A phenylalanine projecting from a helix is the landmark of this site on a two-component system response regulator from Termititenax. The binder is a nanobody, and both chains are numbered sequentially, without an antibody scheme.

Target: MAHKIFIIDDEKSILFLSKAILVTAGYSVSTESDSTRAYQAVLNAKPDLILMDIAMPEVNGIELARNIRANPTLKDTHIFALTGMPELINEHNRIYFEKIIIKPFHMDSLLAELKNFFAGQIVAAYAEKK

Starting nanobody: QVQLQESGGGLVQAGGSLTLSCAVSGLTYSLLIIGWFRQAPGKEREFVAAITIVVDETYYTDSVKGRFTISRDNAKNTVFLQMNSLKPEDTAVYYCAALALSASLYLLSSSSYFYWGQGTQVTVSS

Computed backbone of the complex, before any changes:
Amino acid sequence: MAHKIFIIDDEKSILFLSKAILVTAGYSVSTESDSTRAYQAVLNAKPDLILMDIAMPEVNGIELARNIRANPTLKDTHIFALTGMPELINEHNRIYFEKIIIKPFHMDSLLAELKNFFAGQIVAAYAEKK
Amino acid sequence: QVQLQESGGGLVQAGGSLTLSCAVSGLTYSLLIIGWFRQAPGKEREFVAAITIVVDETYYTDSVKGRFTISRDNAKNTVFLQMNSLKPEDTAVYYCAALALSASLYLLSSSSYFYWGQGTQVTVSS
Repeated sequence: MAHKIFIIDDEKSILFLSKAILVTAGYSVSTESDSTRAYQAVLNAKPDLILMDIAMPEVNGIELARNIRANPTLKDTHIFALTGMPELINEHNRIYFEKIIIKPFHMDSLLAELKNFFAGQIVAAYAEKK
Repeated sequence: QVQLQESGGGLVQAGGSLTLSCAVSGLTYSLLIIGWFRQAPGKEREFVAAITIVVDETYYTDSVKGRFTISRDNAKNTVFLQMNSLKPEDTAVYYCAALALSASLYLLSSSSYFYWGQGTQVTVSS
């Protein structure tokens, strides 16, 4: 079963490229470019991981991450911040994110981070079921 | 080795249509995005459109949206650019290019594309 990744970014060229690369790497990928629709789209999809841009117009990624963390039906959904403005993340809101990846980034590095993250999730899940 | 060869360029009157083809050979079963770029005289090479070869997703620059359609024939490893409602401003040499996973991640930048065709001239007369 392919891991489900949801990419939220208002730059459509980033969504197109990131989706193409992640789908080819074997992930199931959904995208949303409109920050005002992103929360409901995530709730409908219930992804394993969100790649979330922080500095979006209308609804920023901090507020979106807070809303996602507040919803218990999304408790198993993880969030990576994928941002060119890491200064918006501070000690109080950092807790919403498993990882912060700074733009610009090389896609090989992102793929390696995702592989390592999901490998850790599989090991943890196996140990819990014993 | 990936090789790209464009065809289908020519002279056409404003308002007309033209279809460009990009034959792709040497493609292994790896990620490739096939893009079209164009270069008008005295200008830098600019992005036009791209298609993924895995899921047929497409992306267009704003100036061609609604007029150009990128597509592909999976059986023939060929990518097409259907150009409708052509304008004199569309006059350029059109290049087919392929982007691979190890490239820098700027879809719109020609520097992200490692494999290029030789180009085909499109001339739109008024």

Every structure here is modeled, and every verdict on binding is a prediction, not a measurement.

That phenylalanine, F16, shares its helix with target K12, S13, L17, K19, A20, I21, V23 and T24; M107, D108 and L111 lie on another helix nearby. The binder surrounds F16 with A50, T52, E57 and Y59 from CDR2 and L107 from CDR3. Each step makes replacements in the best design so far, the template.

Step 1 pairs L31K in CDR1 with Y59W in CDR2; think of them as a large downgrade to predicted binding. L31 has no consistent partner, whereas Y59 lies against target K12, S13 and F16. The variant finds no reliable placement. Tryptophan may be too bulky there, but the new lysine could also be responsible.

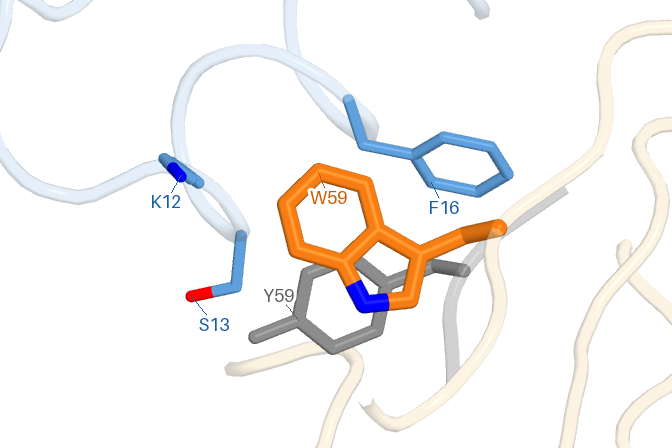
Y59W beside target K12, S13 and F16, with the old side chain gray, the new one orange and target residues blue. Here and below, any dashes link polar atoms that lie close in one sampled model; only those that persist from model to model count as bonds in the text.

In step 2, swap in L107P and the nanobody ends up a weaker predicted binder. The leucine rests on target S13 and F16, and with proline the docking becomes uncertain. Proline shortens the hydrophobic reach and constrains the backbone, either of which could unsettle CDR3.

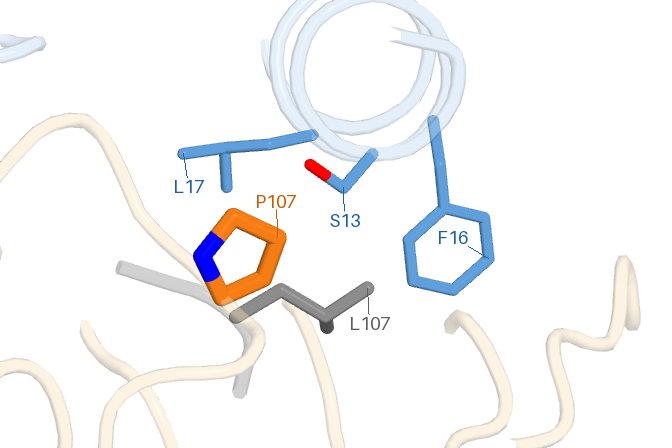
L107P with target S13, F16 and L17.

Under step 3's L99R and L107S, both in CDR3, predicted affinity goes down. L99 only grazes target L17, and the variant has no dependable pose. A small polar serine probably covers F16 poorly, though the added charge at 99 may hurt too.

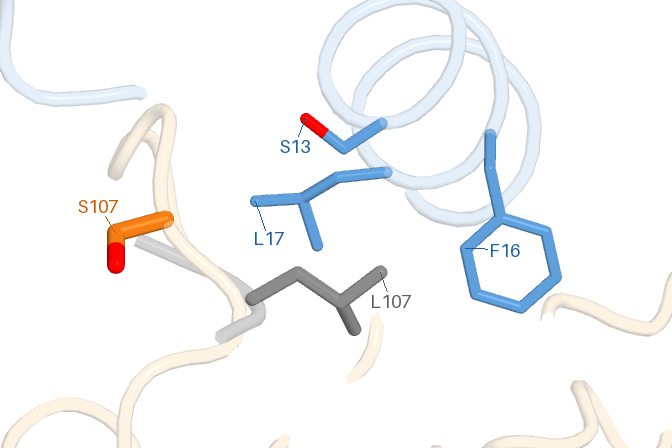
L107S, laid onto the earlier design's pose, with target S13, F16 and L17.

In terms of modeled binding, step 4's L101I is neither a gain nor a loss. This CDR3 side chain keeps its contact with target I21 and adds L111. The hydrophobic patch seems to accept either shape, and the template keeps leucine.

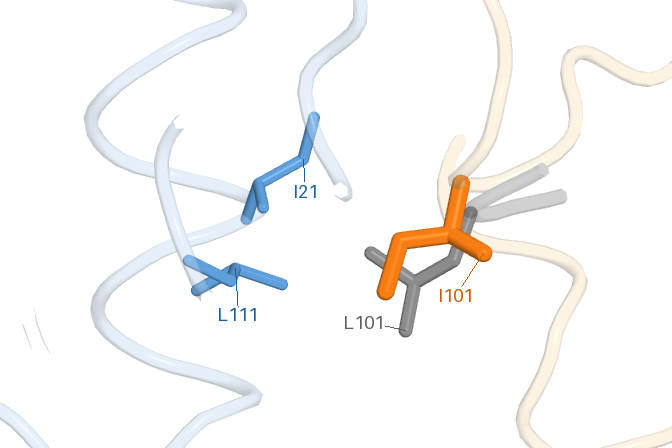
L101I with target I21 and L111.

Versus the template, the step 5 variant, V54R with T58D in CDR2, is predicted to be the stronger binder. Valine scarcely reaches target T24, while the longer arginine settles against it. Position 58 skims F16 before and after, and binder S102 loses a backbone hydrogen bond to target H106. Arginine's reach is a plausible explanation, though the pair is not separated. Both replacements enter the template.

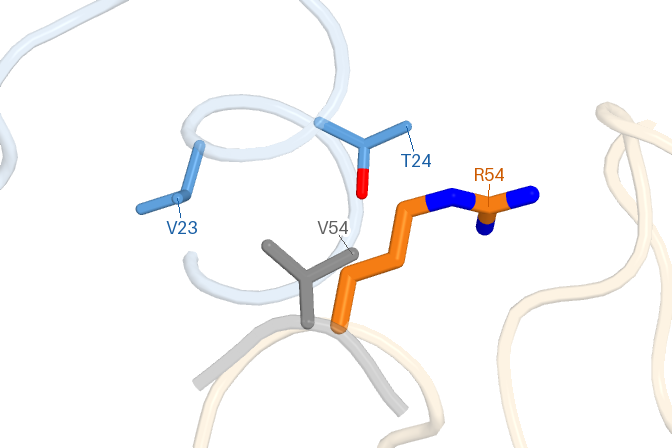
V54R with target V23 and T24.

With L32Y and L107I in step 6, computed affinity comes out far behind the template's. L32, in CDR1, sits against target I21 and T24, and L107 against S13 and F16; the variant cannot be placed with confidence. Tyrosine may crowd the helix, or isoleucine's branch near the backbone may fit badly beside F16.

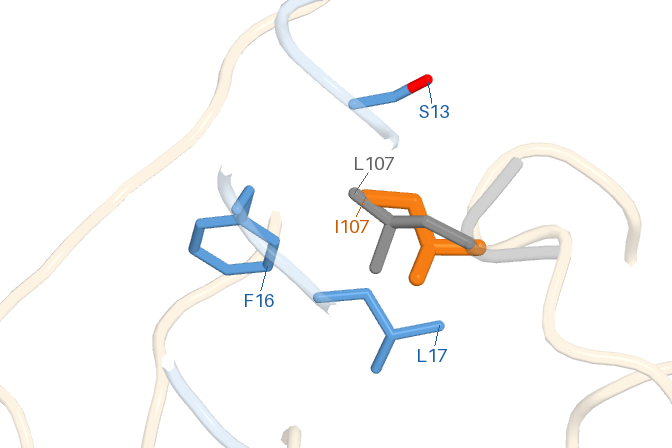
L107I with target S13, F16 and L17.

Think of step 7, T52V with D58N, as a downgrade to predicted binding. Valine keeps target F16 and adds A20, while position 58 stays marginal. Elsewhere, binder L32 gains target A20 and L105 gains I21, but V55 leaves V23 and E57 leaves F16. This mixed exchange does not identify which replacement costs more.

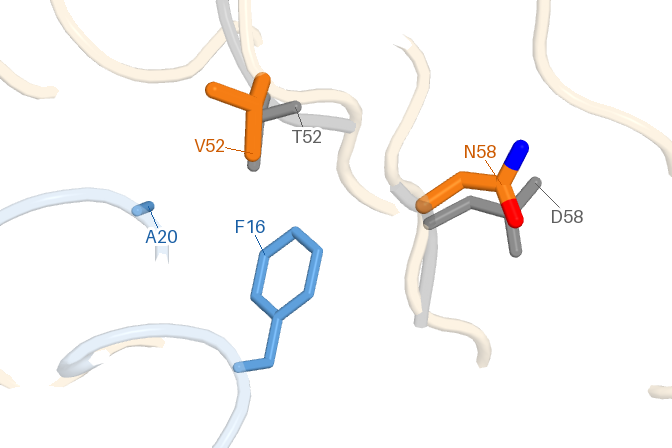
T52V and D58N with target F16 and A20.

Swap in T52I alone at step 8 and the nanobody ends up a stronger binder in the model. Where threonine meets only target F16, isoleucine spans F16, K19 and A20. Binder L32 also gains A20, A103 makes a backbone hydrogen bond to target H106, and binder L108 slips off S13. Isoleucine probably fills this largely nonpolar space better than threonine or the shorter valine, and it joins the template.

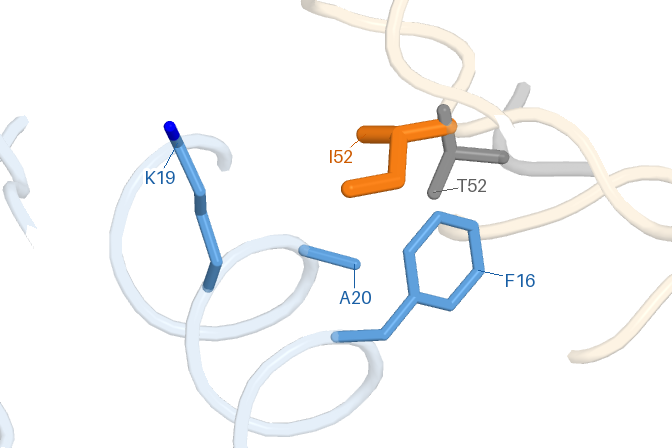
T52I with target F16, K19 and A20.

Under E57D and L101Y, step 9, expected affinity goes up. The shorter aspartate gives up target F16 but preserves the salt bridge to K19. Tyrosine retains I21 and extends to target M107 and D108, hydrogen bonding to the latter's side chain and backbone, while the A103 bond to H106 disappears. A ring bridging the helices is an appealing explanation, but the gain belongs to the pair, and both are carried forward.

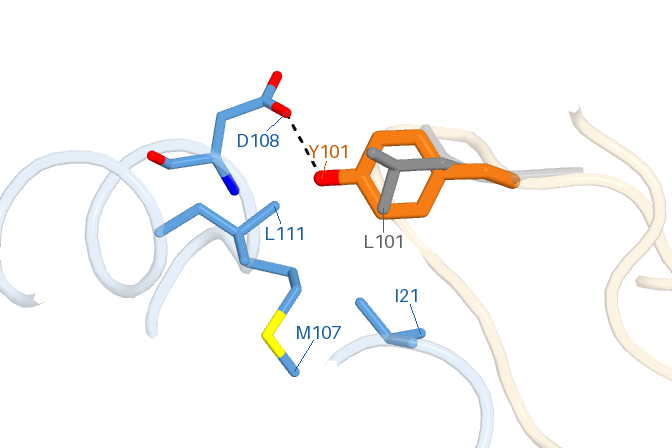
L101Y with target I21, M107, D108 and L111.

For predicted binding, step 10's L32V with L108T is a move backward from the template. Valine holds target A20 and T24 but falls short of I21, and threonine in CDR3 loses leucine's faint touch on S13. Trimming these side chains probably loosens the packing.

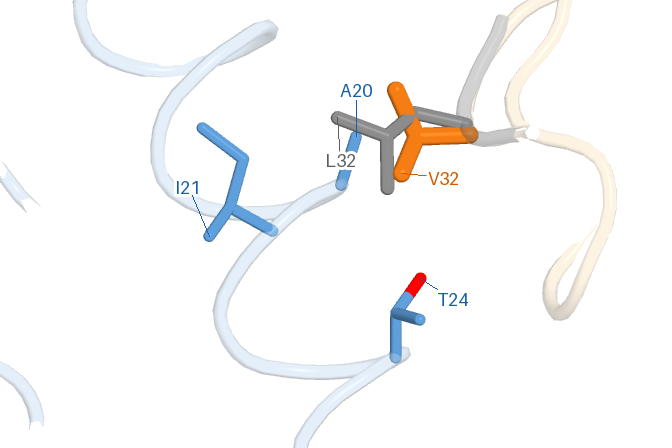
L32V with target A20, I21 and T24.

Against the template, step 11's R54S variant is predicted to be the weaker binder. Arginine lies along target V23 and T24, which serine hardly reaches. This isolated replacement supports a need for length at 54; since neither partner is charged, arginine's long stem may matter more than its charge.

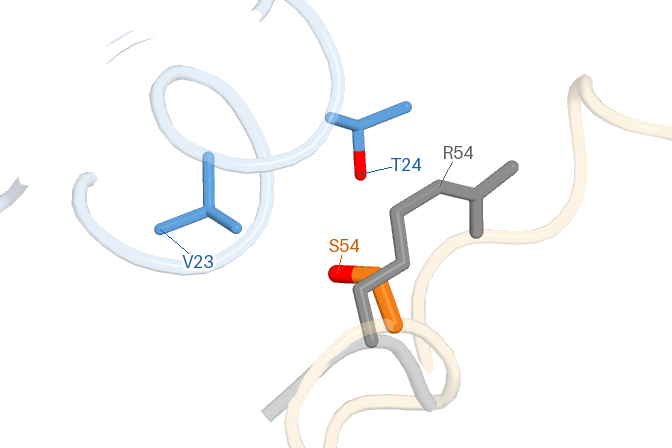
R54S with target V23 and T24.

With Y29F and L99D in step 12, modeled affinity comes out far behind. Y29, in CDR1, leans on target T24 and hydrogen bonds to its backbone, which phenylalanine's ring cannot do. Aspartate at 99 would put a charge near the hydrophobic target L17, as arginine would have earlier. Either could explain why no convincing complex forms.

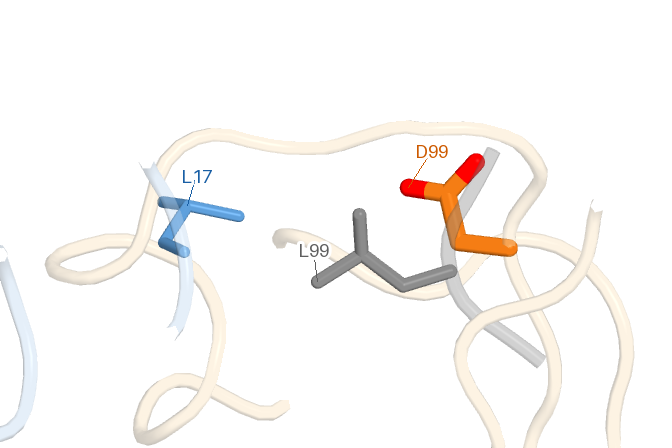
L99D, laid onto the earlier design's pose, with target L17.

Think of step 13, D58P with Y106N, as neutral for predicted binding. Old and new side chains alike only brush the target, at F16 for position 58 and L17 for CDR3 position 106. Binder L108 regains S13, and D57 loses its packing against K19. Both edited positions appear permissive, and the template is unchanged.

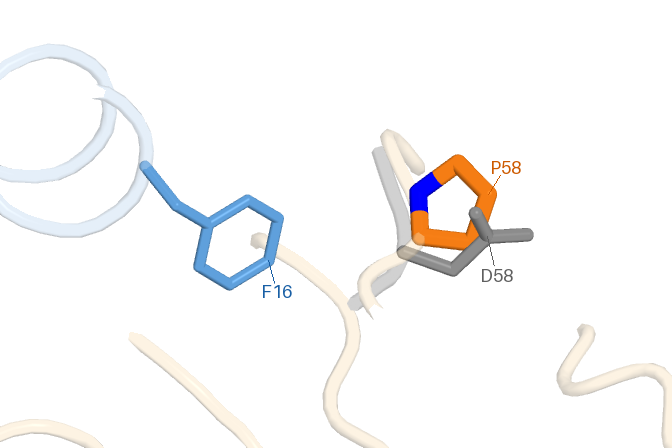
D58P with target F16.

Swap in I33L and Y101F at step 14 and the nanobody is expected to bind much like the template. In CDR1, position 33 keeps target F16 but drops L17 and A20. Phenylalanine loses the hydrogen bonds to D108 yet keeps tyrosine's packing partners and adds L111, while binder L105 gains I21. The ring may matter more than the hydroxyl, unless the changes offset each other. Neither replacement is kept.

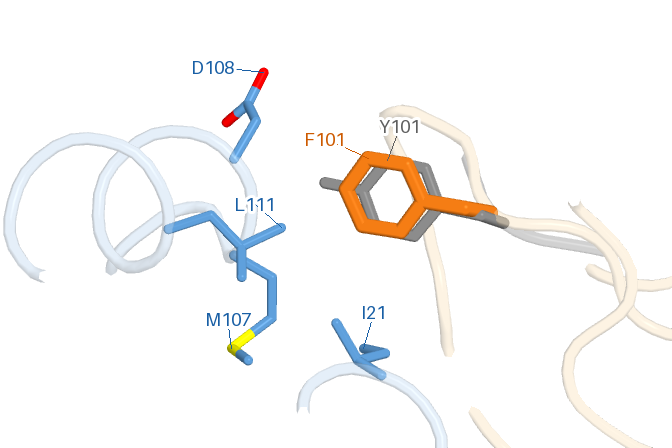
Y101F with target I21, M107, D108 and L111.

Under step 15's D57A and Y101D, computed affinity goes down sharply. Alanine cannot form the salt bridge to target K19, and aspartate trades the ring for a negative charge near target D108. Both look unfavorable, but without a trustworthy pose that remains an inference.

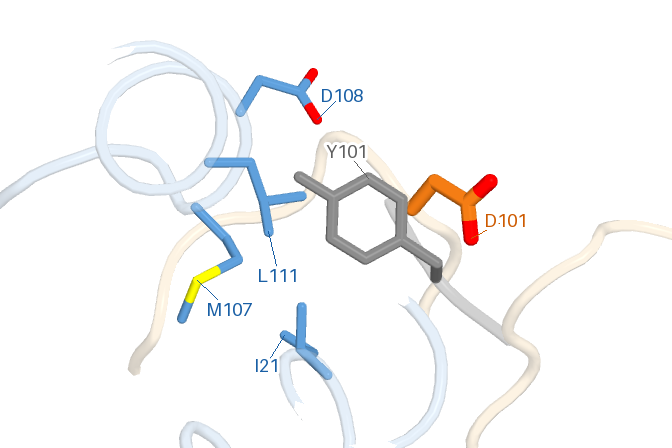
Y101D with target I21, M107, D108 and L111.

In terms of predicted binding, step 16's A50T with V55A, both in CDR2, is a large setback. Threonine still meets target F16, and binder D57 now does too, but position 55 gives up V23 for a glancing contact with K19. Lost hydrophobic cover or crowding at F16 may contribute, though these modest shifts hardly explain the size of the drop.

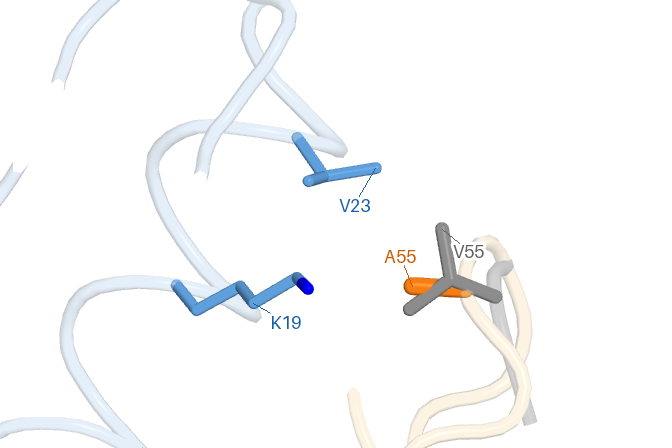
V55A with target K19 and V23.

The best design overall is the template from step 9. It carries T52I, V54R, E57D, T58D and L101Y, has a confidently modeled interface, and is predicted to bind far better than the start.

Final nanobody: QVQLQESGGGLVQAGGSLTLSCAVSGLTYSLLIIGWFRQAPGKEREFVAAIIIRVDDDYYTDSVKGRFTISRDNAKNTVFLQMNSLKPEDTAVYYCAALAYSASLYLLSSSSYFYWGQGTQVTVSS

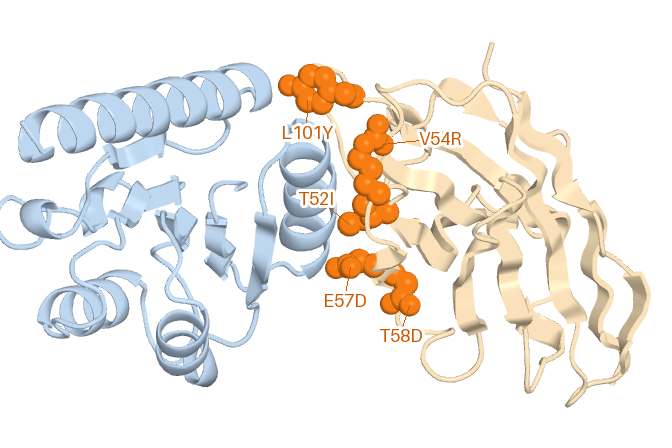
The final complex, with the target pale blue, the binder pale orange and side chains that differ from the start as orange spheres.

The predictions favor a close, mostly hydrophobic fit around target F16, supplied by binder I33, A50, I52, Y59 and L107. Farther along that helix, they favor L32 over A20 and I21, V55 on V23, Y29 at T24, and a long side chain at 54 reaching V23 and T24. Isoleucine at 52, arginine over serine at 54 and leucine over proline at 107 have the cleanest support, from single replacements. Paired replacements suggest keeping an acid at 57 opposite target K19 and an aromatic ring at 101 stretching from target I21 to M107 and D108.

Binder positions 58 and 106 seem to leave room for variation. Elsewhere, the predictions argue against shortening the side chains at 32, 54 and 55, enlarging those at 32, 50 and 59, reshaping L107, or putting charge at 99 or 101, although most of those warnings come from replacements made in pairs.